Interviewer: One leucine, sitting directly after a proline, stands out in this target site, because in the starting model both CDR1 and CDR2 of the binder rest on it. The target is the alpha subunit-related succinyl-CoA synthetase from Helicobacter, possibly just one domain of it, and the binder is a nanobody.
Target sequence: MDFDIEHGDHSTTELILQYKYLAIVGLSPDPSRESHRVAAYLQEQGYHITPVYPDDSKPILGQKVYKTLSAALQDKHKRGETIFVVVVFRKPEAVLEVAKEMLQNDPIPLVFWMQLGIKNAEAKALLEAKGVVVVEDKCMLVEHQKLF
Starting nanobody: QVQLQESGGGLVQAGGSLRLSCAASGSIFILNAMGWYRQAPGKEREFVAGIYSTGSTDYADSVKGRFTISRDNAKNTVYLQMNSLKPEDTAVYYCAVFNPAGVRSPGKVWDNPDYWGQGTQVTVSS

The two are predicted to dock like this:
């Protein structure tokens, strides 16, 4: 990704981290899981976390859980809390279906962030063809800490 | 600095078509949106159409079905195809750019562009 240096030097990661409303796909209710620890950290740092997880019977990190990404994006958009950054904690083989689901929404989120150990070339190509910024194989907690 | 140059305005008969272009130059944030606004004499500037870097679009109700916004990311250019033009579409049309990352309030994505063009006159005669 190329950056313009109009208002100082900013990396793509720095610009993404300015978006405080996040949908987190695969956010486990289990505090011992990496997805939960990363989400908890970001919430402590002032981020608004929207969990997407199959079991929506109880809140995760005090937040309403949505069973699907589309349900989360649509409800938050209706409430004026439009989510432009989607963070994915799913097995690489499951990523493509999340990407396809994201692209069915209006507006389409601007960023698709695959967490550490997660890559999917087909999903990346599909999303980038639509102008989505794709991050692969990076931990958002780690990237946030590098900026302190 | 972002610089916006509109073109394509002019005089057209009712029922006709025009295509506006807006070329953006200078330093543009990768995560941007671009839009068209218009201001008729004696009226406030109003939103017409907007497009995100992902191609998602929004339209004012008054132009839905008649106007189409599109963009060419390689040229940093946004277009407004205006069909079935009416005298009521007469206005100065402005191109604008904004960074949606700054949106924290409900429903306000298109309210606060960061940069404006100089405007291009569109006049629709009956």
């Amino acid at each position: 990704m190329d950056f313009d240096i109009e208002h100082g030097d900013h990396s793509t990661t720095e610009l993404i981290l300015q978006y405080k409303y996040l949908a987190i796909v695969g956010l486990s209710p289990d505090p011992s899981r990496e997805s939960h620890r990363v989400a908890a950290y970001l919430q402590e740092q002032g981020y608004h976390i929207t969990p997407v997880y199959p079991d929506d019977s109880k809140p995760i990190l005090g937040q309403k859980v949505y069973k699907t990404l589309s349900a989360a994006l649509q409800d938050k958009h209706k409430r004026g809390e439009t989510i432009f950054v989607v963070v994915v904690f799913r097995k690489p083989e499951a990523v493509l279906e999340v990407a396809k689901e994201m692209l069915q929404n209006d507006p389409i989120p601007l960023v698709f962030w695959m967490q550490l150990g997660i890559k999917n070339a087909e999903a990346k190509a599909l999303l980038e063809a639509k102008g989505v910024v794709v991050v692969e194989d990076k931990c958002m907690l780690v990237e946030h800490q590098k900026l302190f | 600095q972002v610089q916006l140059q509109e073109s394509g305005g002019g005089l057209v008969q009712a029922g006709g078509s025009l295509r506006l272009s807006c070329a953006a130059s200078g330093s543009i944030f990768i995560l941007n949106a671009m839009g068209w606004y218009r201001q008729a004499p004696g009226k406030e500037r109003e939103f017409v159409a907007g497009i995100y870097s992902t191609g998602s679009t929004d339209y004012a109700d008054s132009v839905k079905g008649r106007f189409t916004i599109s963009r060419d990311n390689a040229k940093n250019t946004v277009y407004l195809q205006m069909n079935s033009l009416k005298p009521e579409d007469t206005a100065v049309y402005y191109c604008a750019v904004f960074n949606p990352a700054g949106v924290r309030s409900p429903g306000k994505v298109w309210d606060n562009p960061d940069y404006w063009g100089q405007g291009t006159q569109v006049t629709v005669s009956s």
What surrounds that leucine?

Designer: It is Leu110 of the target, counting sequentially along each chain as shown. Around it lie target residues Tyr19, Phe84, Pro107, Ile108, Val111, Val132 and Val133, a mostly greasy surface. In the starting model, binder Leu31 in CDR1 touches Leu110, Tyr19 and the valines at 111 and 133. In CDR2, Tyr52 covers Phe84 and Pro107, Thr54 meets Ile108, Leu110 and Val132, and Ser56 hydrogen-bonds to the backbone of Ile108. Every effect discussed here rests on how a structure prediction model scores the interface, not on a measurement, so whether any of these designs really binds is unknown.

Interviewer: Take p.Pro106Thr, in CDR3. What does it do?

Designer: It is predicted to strengthen binding, so it becomes the running best. Pro106 rests on target Gly80, whereas Thr106 only grazes it. The pose shifts, and binder Pro100 gains Leu110. That greasy contact may help, but the local change alone doesn't explain the gain.

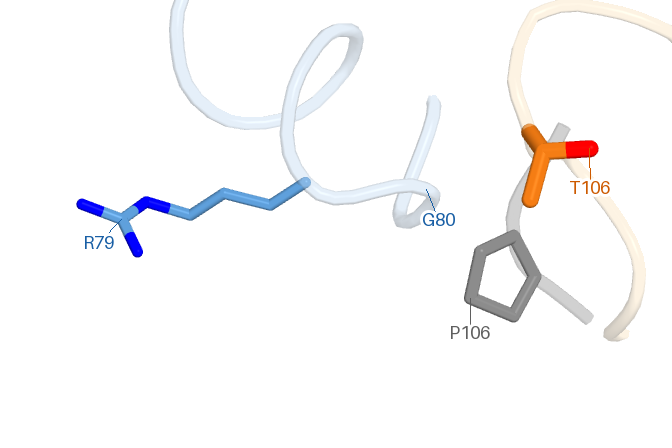
p.Pro106Thr in close-up, with the old side chain gray, the new one orange, and target residues Arg79 and Gly80 blue. These views use one predicted model apiece and draw its polar contacts as dashes; the description keeps to bonds found in a majority of the models.

Interviewer: Now p.Thr54Asn, in CDR2, on that background.

Designer: This mutation is predicted to weaken binding by a large margin, and the running best stays. Thr54 touches Ile108, Leu110 and Val132 of the target; with Asn54, the model settles on no reliable placement. Asparagine is about as large but lacks threonine's methyl group, which probably matters against such greasy neighbors.

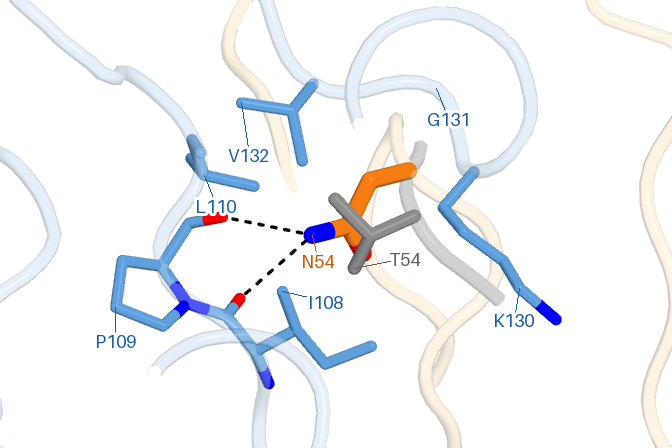
p.Thr54Asn in close-up, with target residues Ile108, Leu110 and Val132 among those drawn.

Interviewer: And p.Thr54His, at the same position?

Designer: Binding is again predicted to weaken greatly, so the variant is dropped. His54 hydrogen-bonds to the backbone of Ile108 and still touches Ile108 and Leu110, but Val132 is lost. The pose shifts too: Leu31 gains a backbone hydrogen bond to Tyr19, while Pro100 loses Phe84 and Leu110. The larger ring may cost more contact than its new bond repays.

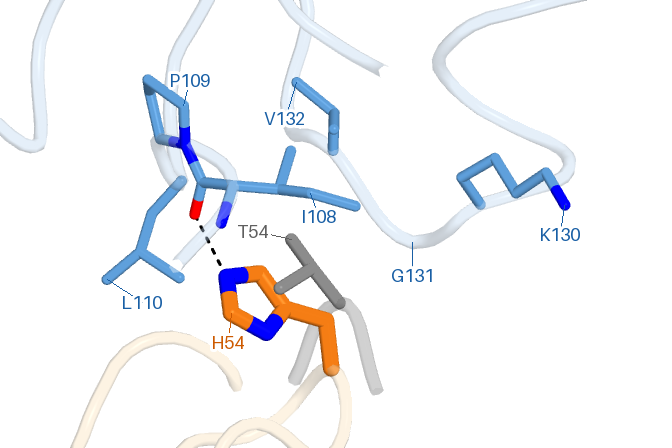
p.Thr54His in close-up, with target residues Ile108, Leu110 and Val132 among those drawn.

Interviewer: In CDR1, consider p.Leu31Phe.

Designer: It is predicted to weaken binding, and Leu31 stays. In the running best, Leu31 leans mainly on target Val133. Phe31 reaches Leu15, Ile16, Tyr19, Leu110 and Val133, so a longer contact list doesn't bring a better prediction. The ring's extra bulk may be the cost, since the pose has to shift.

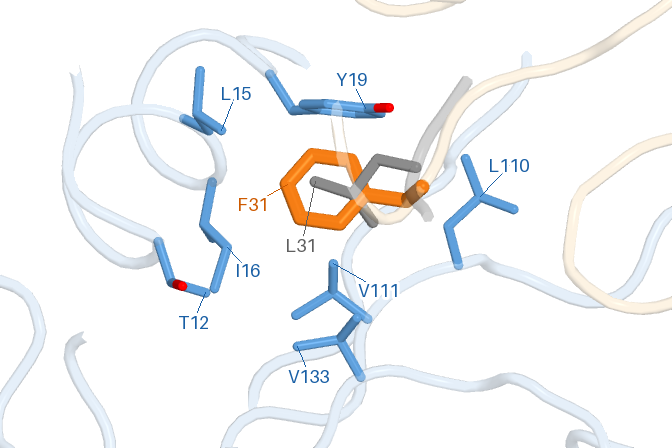
p.Leu31Phe in close-up, with target residues Leu15, Ile16, Tyr19, Leu110 and Val133 among those drawn.

Interviewer: What about p.Phe98Glu, at the start of CDR3?

Designer: The model predicts weaker binding, so Phe98 is kept. Phe98 only brushes target Ile5, and Glu98 has no lasting contact. The differences lie elsewhere: Leu31 gains Ile16 and Val109 gains Phe84, but Thr54 loses Val132, Pro100 loses Leu110 and Ala101 loses Gln18. Those losses may outweigh the gains.

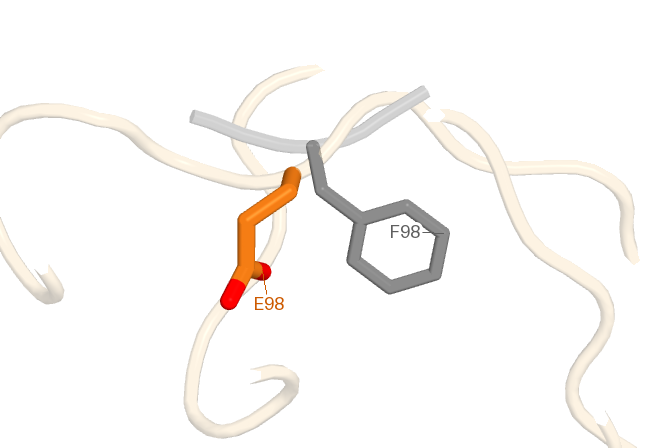
p.Phe98Glu in close-up, where no target residue is near enough to be drawn.

Interviewer: Back in CDR2, there is p.Ser53Pro.

Designer: Here binding is predicted to strengthen, and the variant becomes the running best, now carrying Pro53 and Thr106. Ser53 lightly touches Leu110, Lys130 and Gly131 of the target. Pro53 settles on Leu110, and Leu31 gains Leu15 as the pose shifts. A less polar side chain plausibly suits a leucine better.

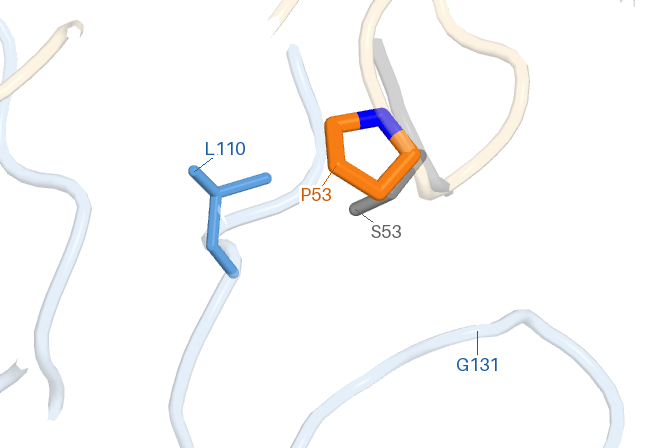
p.Ser53Pro in close-up, with target residues Leu110 and Gly131.

Interviewer: How does p.Tyr52Arg, one residue earlier, compare?

Designer: It is predicted to weaken binding greatly, so Tyr52 remains. Tyr52 lies against target Phe84, Pro107 and Leu110, and with Arg52 the model finds no dependable pose. A charged side chain is probably a poor substitute for an aromatic one on this greasy patch.

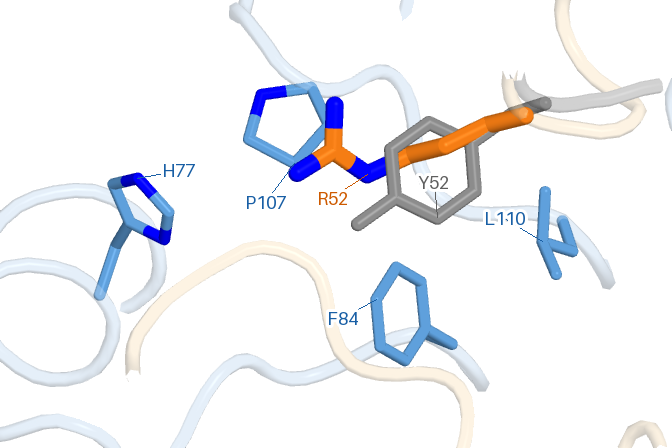
p.Tyr52Arg laid onto the earlier design's pose, with target residues His77, Phe84, Pro107 and Leu110.

Interviewer: Then p.Val103Met, in CDR3.

Designer: A large weakening of binding is predicted, and the running best is unchanged. Val103 has no steady target contact, whereas Met103 touches Tyr19 and Pro100 picks up Leu15. In exchange, Leu31 loses Tyr19 and Val111, and Pro100 loses Phe84. The longer side chain may win its own contact by disturbing better ones.

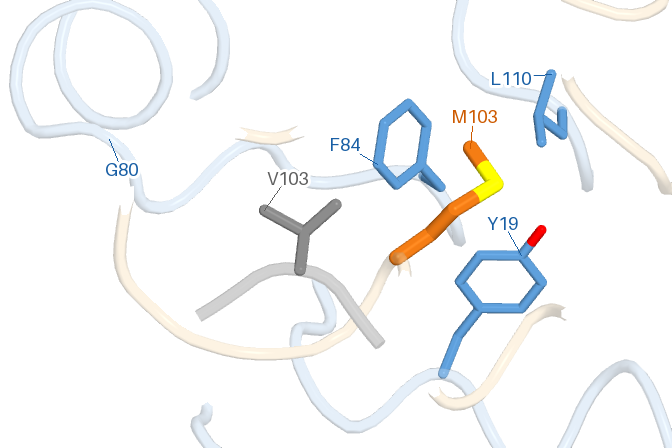
p.Val103Met in close-up, with target residues Tyr19, Gly80, Phe84 and Leu110.

Interviewer: What does p.Ile30Leu do in CDR1?

Designer: It is predicted to leave binding about the same, so it isn't carried forward. Ile30 touches His7 and Val133 of the target; Leu30 keeps Val133 and trades His7 for Thr12. Tyr52 loses Leu110. The two side chains are equally greasy and similar in size, which fits the small effect.

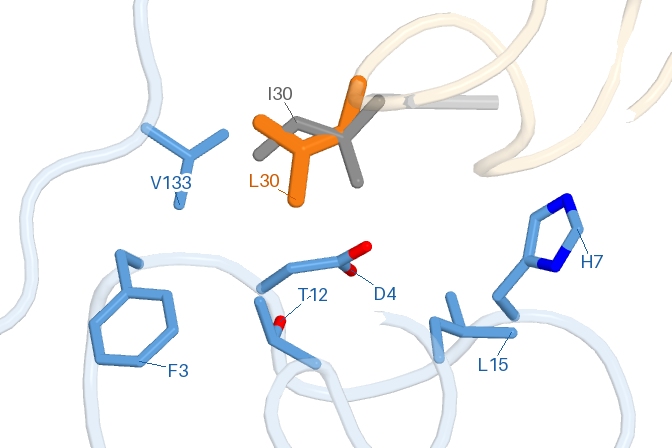
p.Ile30Leu in close-up, with target residues His7, Thr12 and Val133 among those drawn.

Interviewer: Consider p.Ala101Ile, in CDR3.

Designer: Binding is predicted to weaken by a large margin, and Ala101 stays. Ala101 touches target Gln18 and Tyr19, while Ile101 keeps only Gln18. As the pose shifts, Leu31 loses Tyr19 and Val111, and Pro100 loses Phe84. The likely problem is size: the bulkier residue seems to push its neighbors off their contacts.

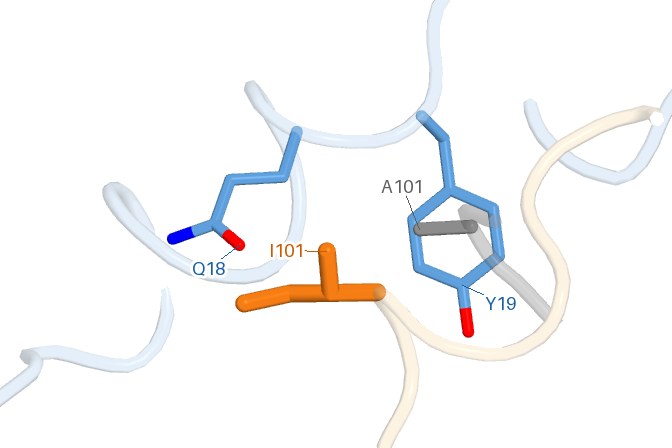
p.Ala101Ile in close-up, with target residues Gln18 and Tyr19.

Interviewer: And p.Tyr115Trp, near the end of CDR3?

Designer: This one is predicted to weaken binding, so the running best holds. Neither Tyr115 nor Trp115 has a steady contact with the target. Even so, the pose shifts: Val103 gains Tyr19 and Phe84, while Leu31 loses Val111, Pro100 loses Phe84 and Ala101 loses Tyr19. The effect appears indirect, and the contacts don't show how it starts.

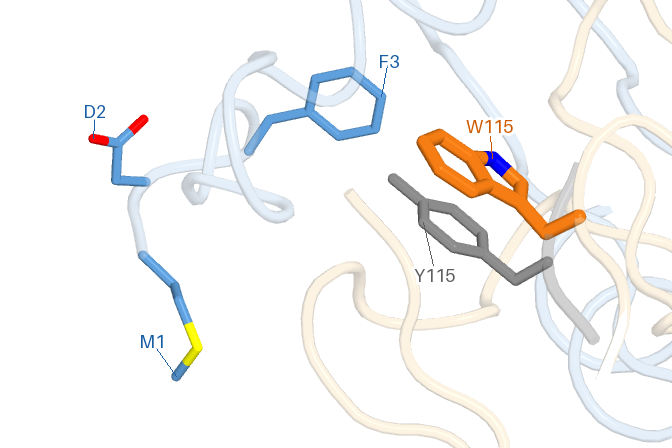
p.Tyr115Trp in close-up, with target residues Met1, Asp2 and Phe3.

Interviewer: At position 31 again, p.Leu31Ile.

Designer: The prediction is much weaker binding, and Leu31 is retained. In the current running best, Leu31 touches Leu15, Ile16, Tyr19, Val111 and Val133, and its backbone hydrogen-bonds to Tyr19. Ile31 keeps that bond and the first three contacts but loses both valines, and Ile30 also lets go of Val133. Since the two residues are equally greasy, the shape of the side chain probably matters.

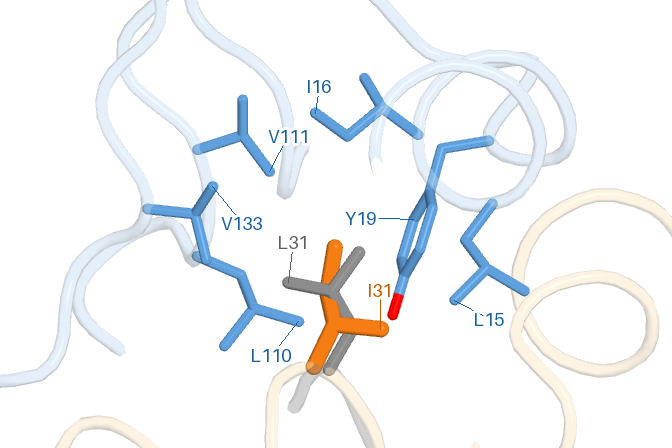
p.Leu31Ile in close-up, with target residues Leu15, Ile16, Tyr19, Val111 and Val133 among those drawn.

Interviewer: What of p.Leu31Glu?

Designer: It too is predicted to weaken binding greatly, and is set aside. The model offers no trustworthy pose for Glu31, so no new contacts can be read. A negative charge among Leu15, Ile16, Val111 and Val133 of the target is very likely unfavorable.

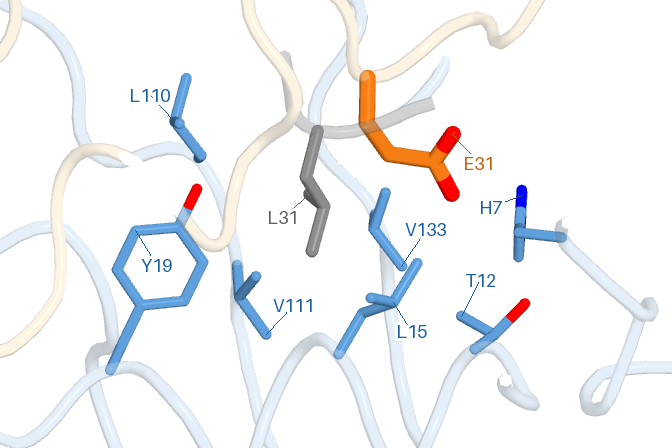
p.Leu31Glu in close-up, with target residues Leu15, Tyr19, Val111 and Val133 among those drawn.

Interviewer: In CDR2, p.Thr54Ile.

Designer: Binding is predicted to weaken greatly, so Thr54 stays. Thr54 still touches Ile108, Leu110 and Val132, but Ile54 leaves the model without a confident placement. Isoleucine is greasier and larger than threonine, so greasiness alone evidently isn't enough here. Its extra size may be the trouble, though no contacts are available to confirm that.

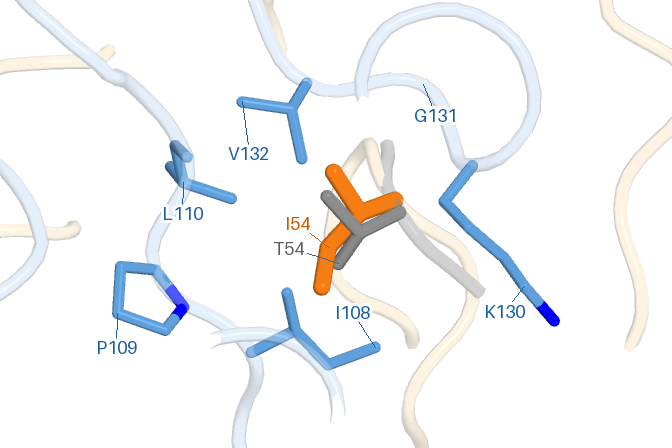
p.Thr54Ile laid onto the earlier design's pose, with target residues Ile108, Leu110 and Val132 among those drawn.

Interviewer: And p.Phe29Asn, in CDR1?

Designer: It is predicted to strengthen binding, and it joins Pro53 and Thr106 in the running best. Phe29 touches target Phe3, whereas Asn29 touches Leu15 instead. Swapping an aromatic contact for a polar residue beside a leucine doesn't obviously account for a gain, so the reason stays open.

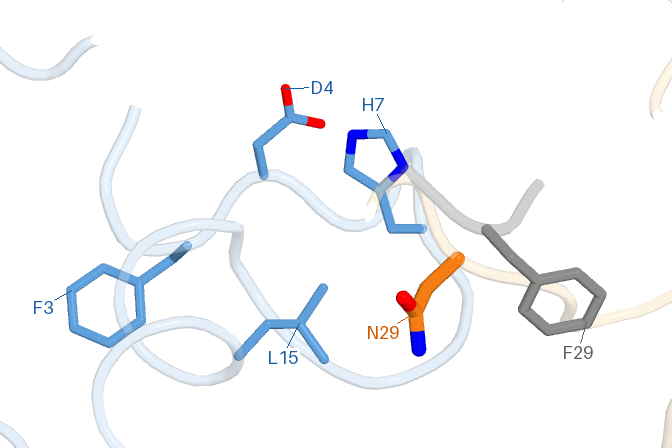
p.Phe29Asn in close-up, with target residues Phe3, Asp4, His7 and Leu15.

Interviewer: Now p.Leu31Trp, on that background.

Designer: Much weaker binding is predicted, and Leu31 is kept. It touches Leu15, Ile16, Tyr19, Val111 and Val133, but the model can't place Trp31 with confidence. Tryptophan is far bulkier than leucine, and that is probably too much for this spot.

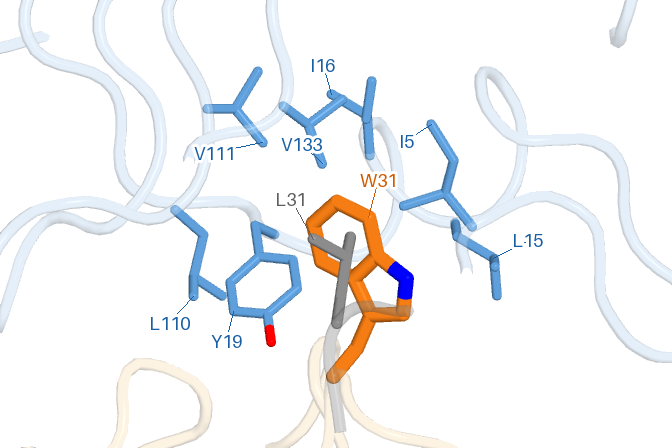
p.Leu31Trp in close-up, with target residues Leu15, Ile16, Tyr19, Val111 and Val133 among those drawn.

Interviewer: What about p.Ser56Phe, in CDR2?

Designer: It is predicted to weaken binding by a large margin, so Ser56 remains. The Ser56 side chain hydrogen-bonds to the backbone of Ile108 and rests on Pro107. Phe56 gives no reliable pose. Phenylalanine's side chain can't form that hydrogen bond and is much larger, so either change could be to blame.

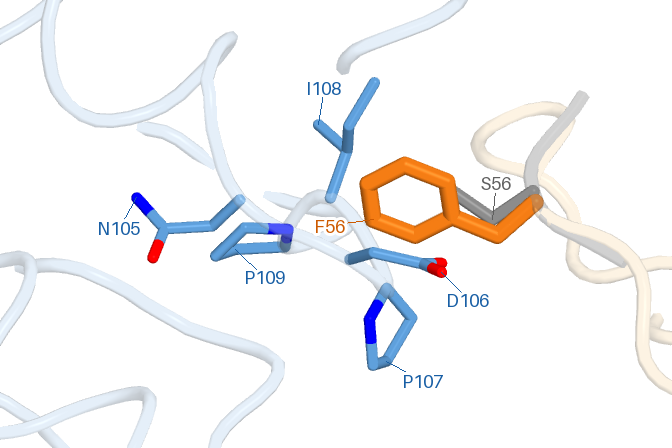
p.Ser56Phe laid onto the earlier design's pose, with target residues Pro107 and Ile108 among those drawn.

Interviewer: Which design stands at the end?

Designer: The one carrying p.Phe29Asn, p.Ser53Pro and p.Pro106Thr. Compared with the start, it is predicted to strengthen binding by a large margin.
Final nanobody: QVQLQESGGGLVQAGGSLRLSCAASGSINILNAMGWYRQAPGKEREFVAGIYPTGSTDYADSVKGRFTISRDNAKNTVYLQMNSLKPEDTAVYYCAVFNPAGVRSTGKVWDNPDYWGQGTQVTVSS

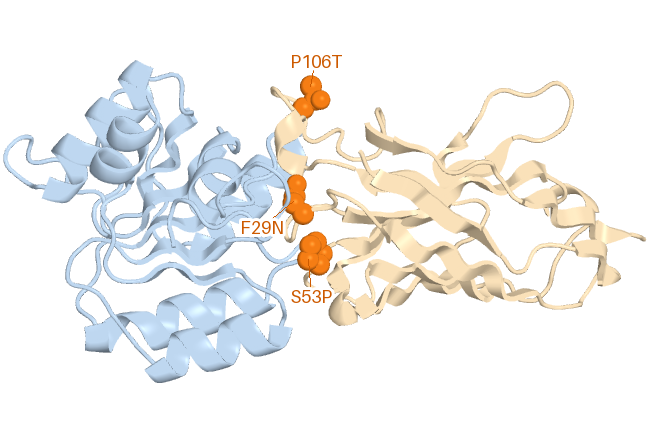
The whole final complex, with the target pale blue, the binder pale orange, and the side chains that differ from the start shown as orange spheres.

Interviewer: So what does this target want from a binder?

Designer: The predictions favor a greasy, well-fitted center with a few small or polar residues placed precisely around it. Leucine at 31 is the clearest requirement: it meets Leu15, Ile16, Tyr19, Val111 and Val133, and phenylalanine, isoleucine, glutamate and tryptophan all do worse. Position 30 accepts isoleucine or leucine against Val133.

In CDR2, threonine at 54 beats asparagine, histidine and isoleucine beside Ile108, Leu110 and Val132. An aromatic residue at 52 suits Phe84, Pro107 and Leu110, though only arginine is tried against it. Serine at 56 supplies a hydrogen bond to Ile108, and proline at 53 adds contact with Leu110.

In CDR3, Pro100 covers Tyr19, Phe84 and Leu110, and position 101 favors something as small as alanine. Gly107 pairs backbone to backbone with Gly80. Asparagine at 29 and threonine at 106 are also favored, for reasons the contacts leave unclear.

What to avoid is charge at 31 or 52 and added bulk at 31, 56 or 101. Care is also due at 98, 103 and 115: they hardly touch the target, yet the one mutation tried at each is predicted to weaken binding while contacts shift elsewhere.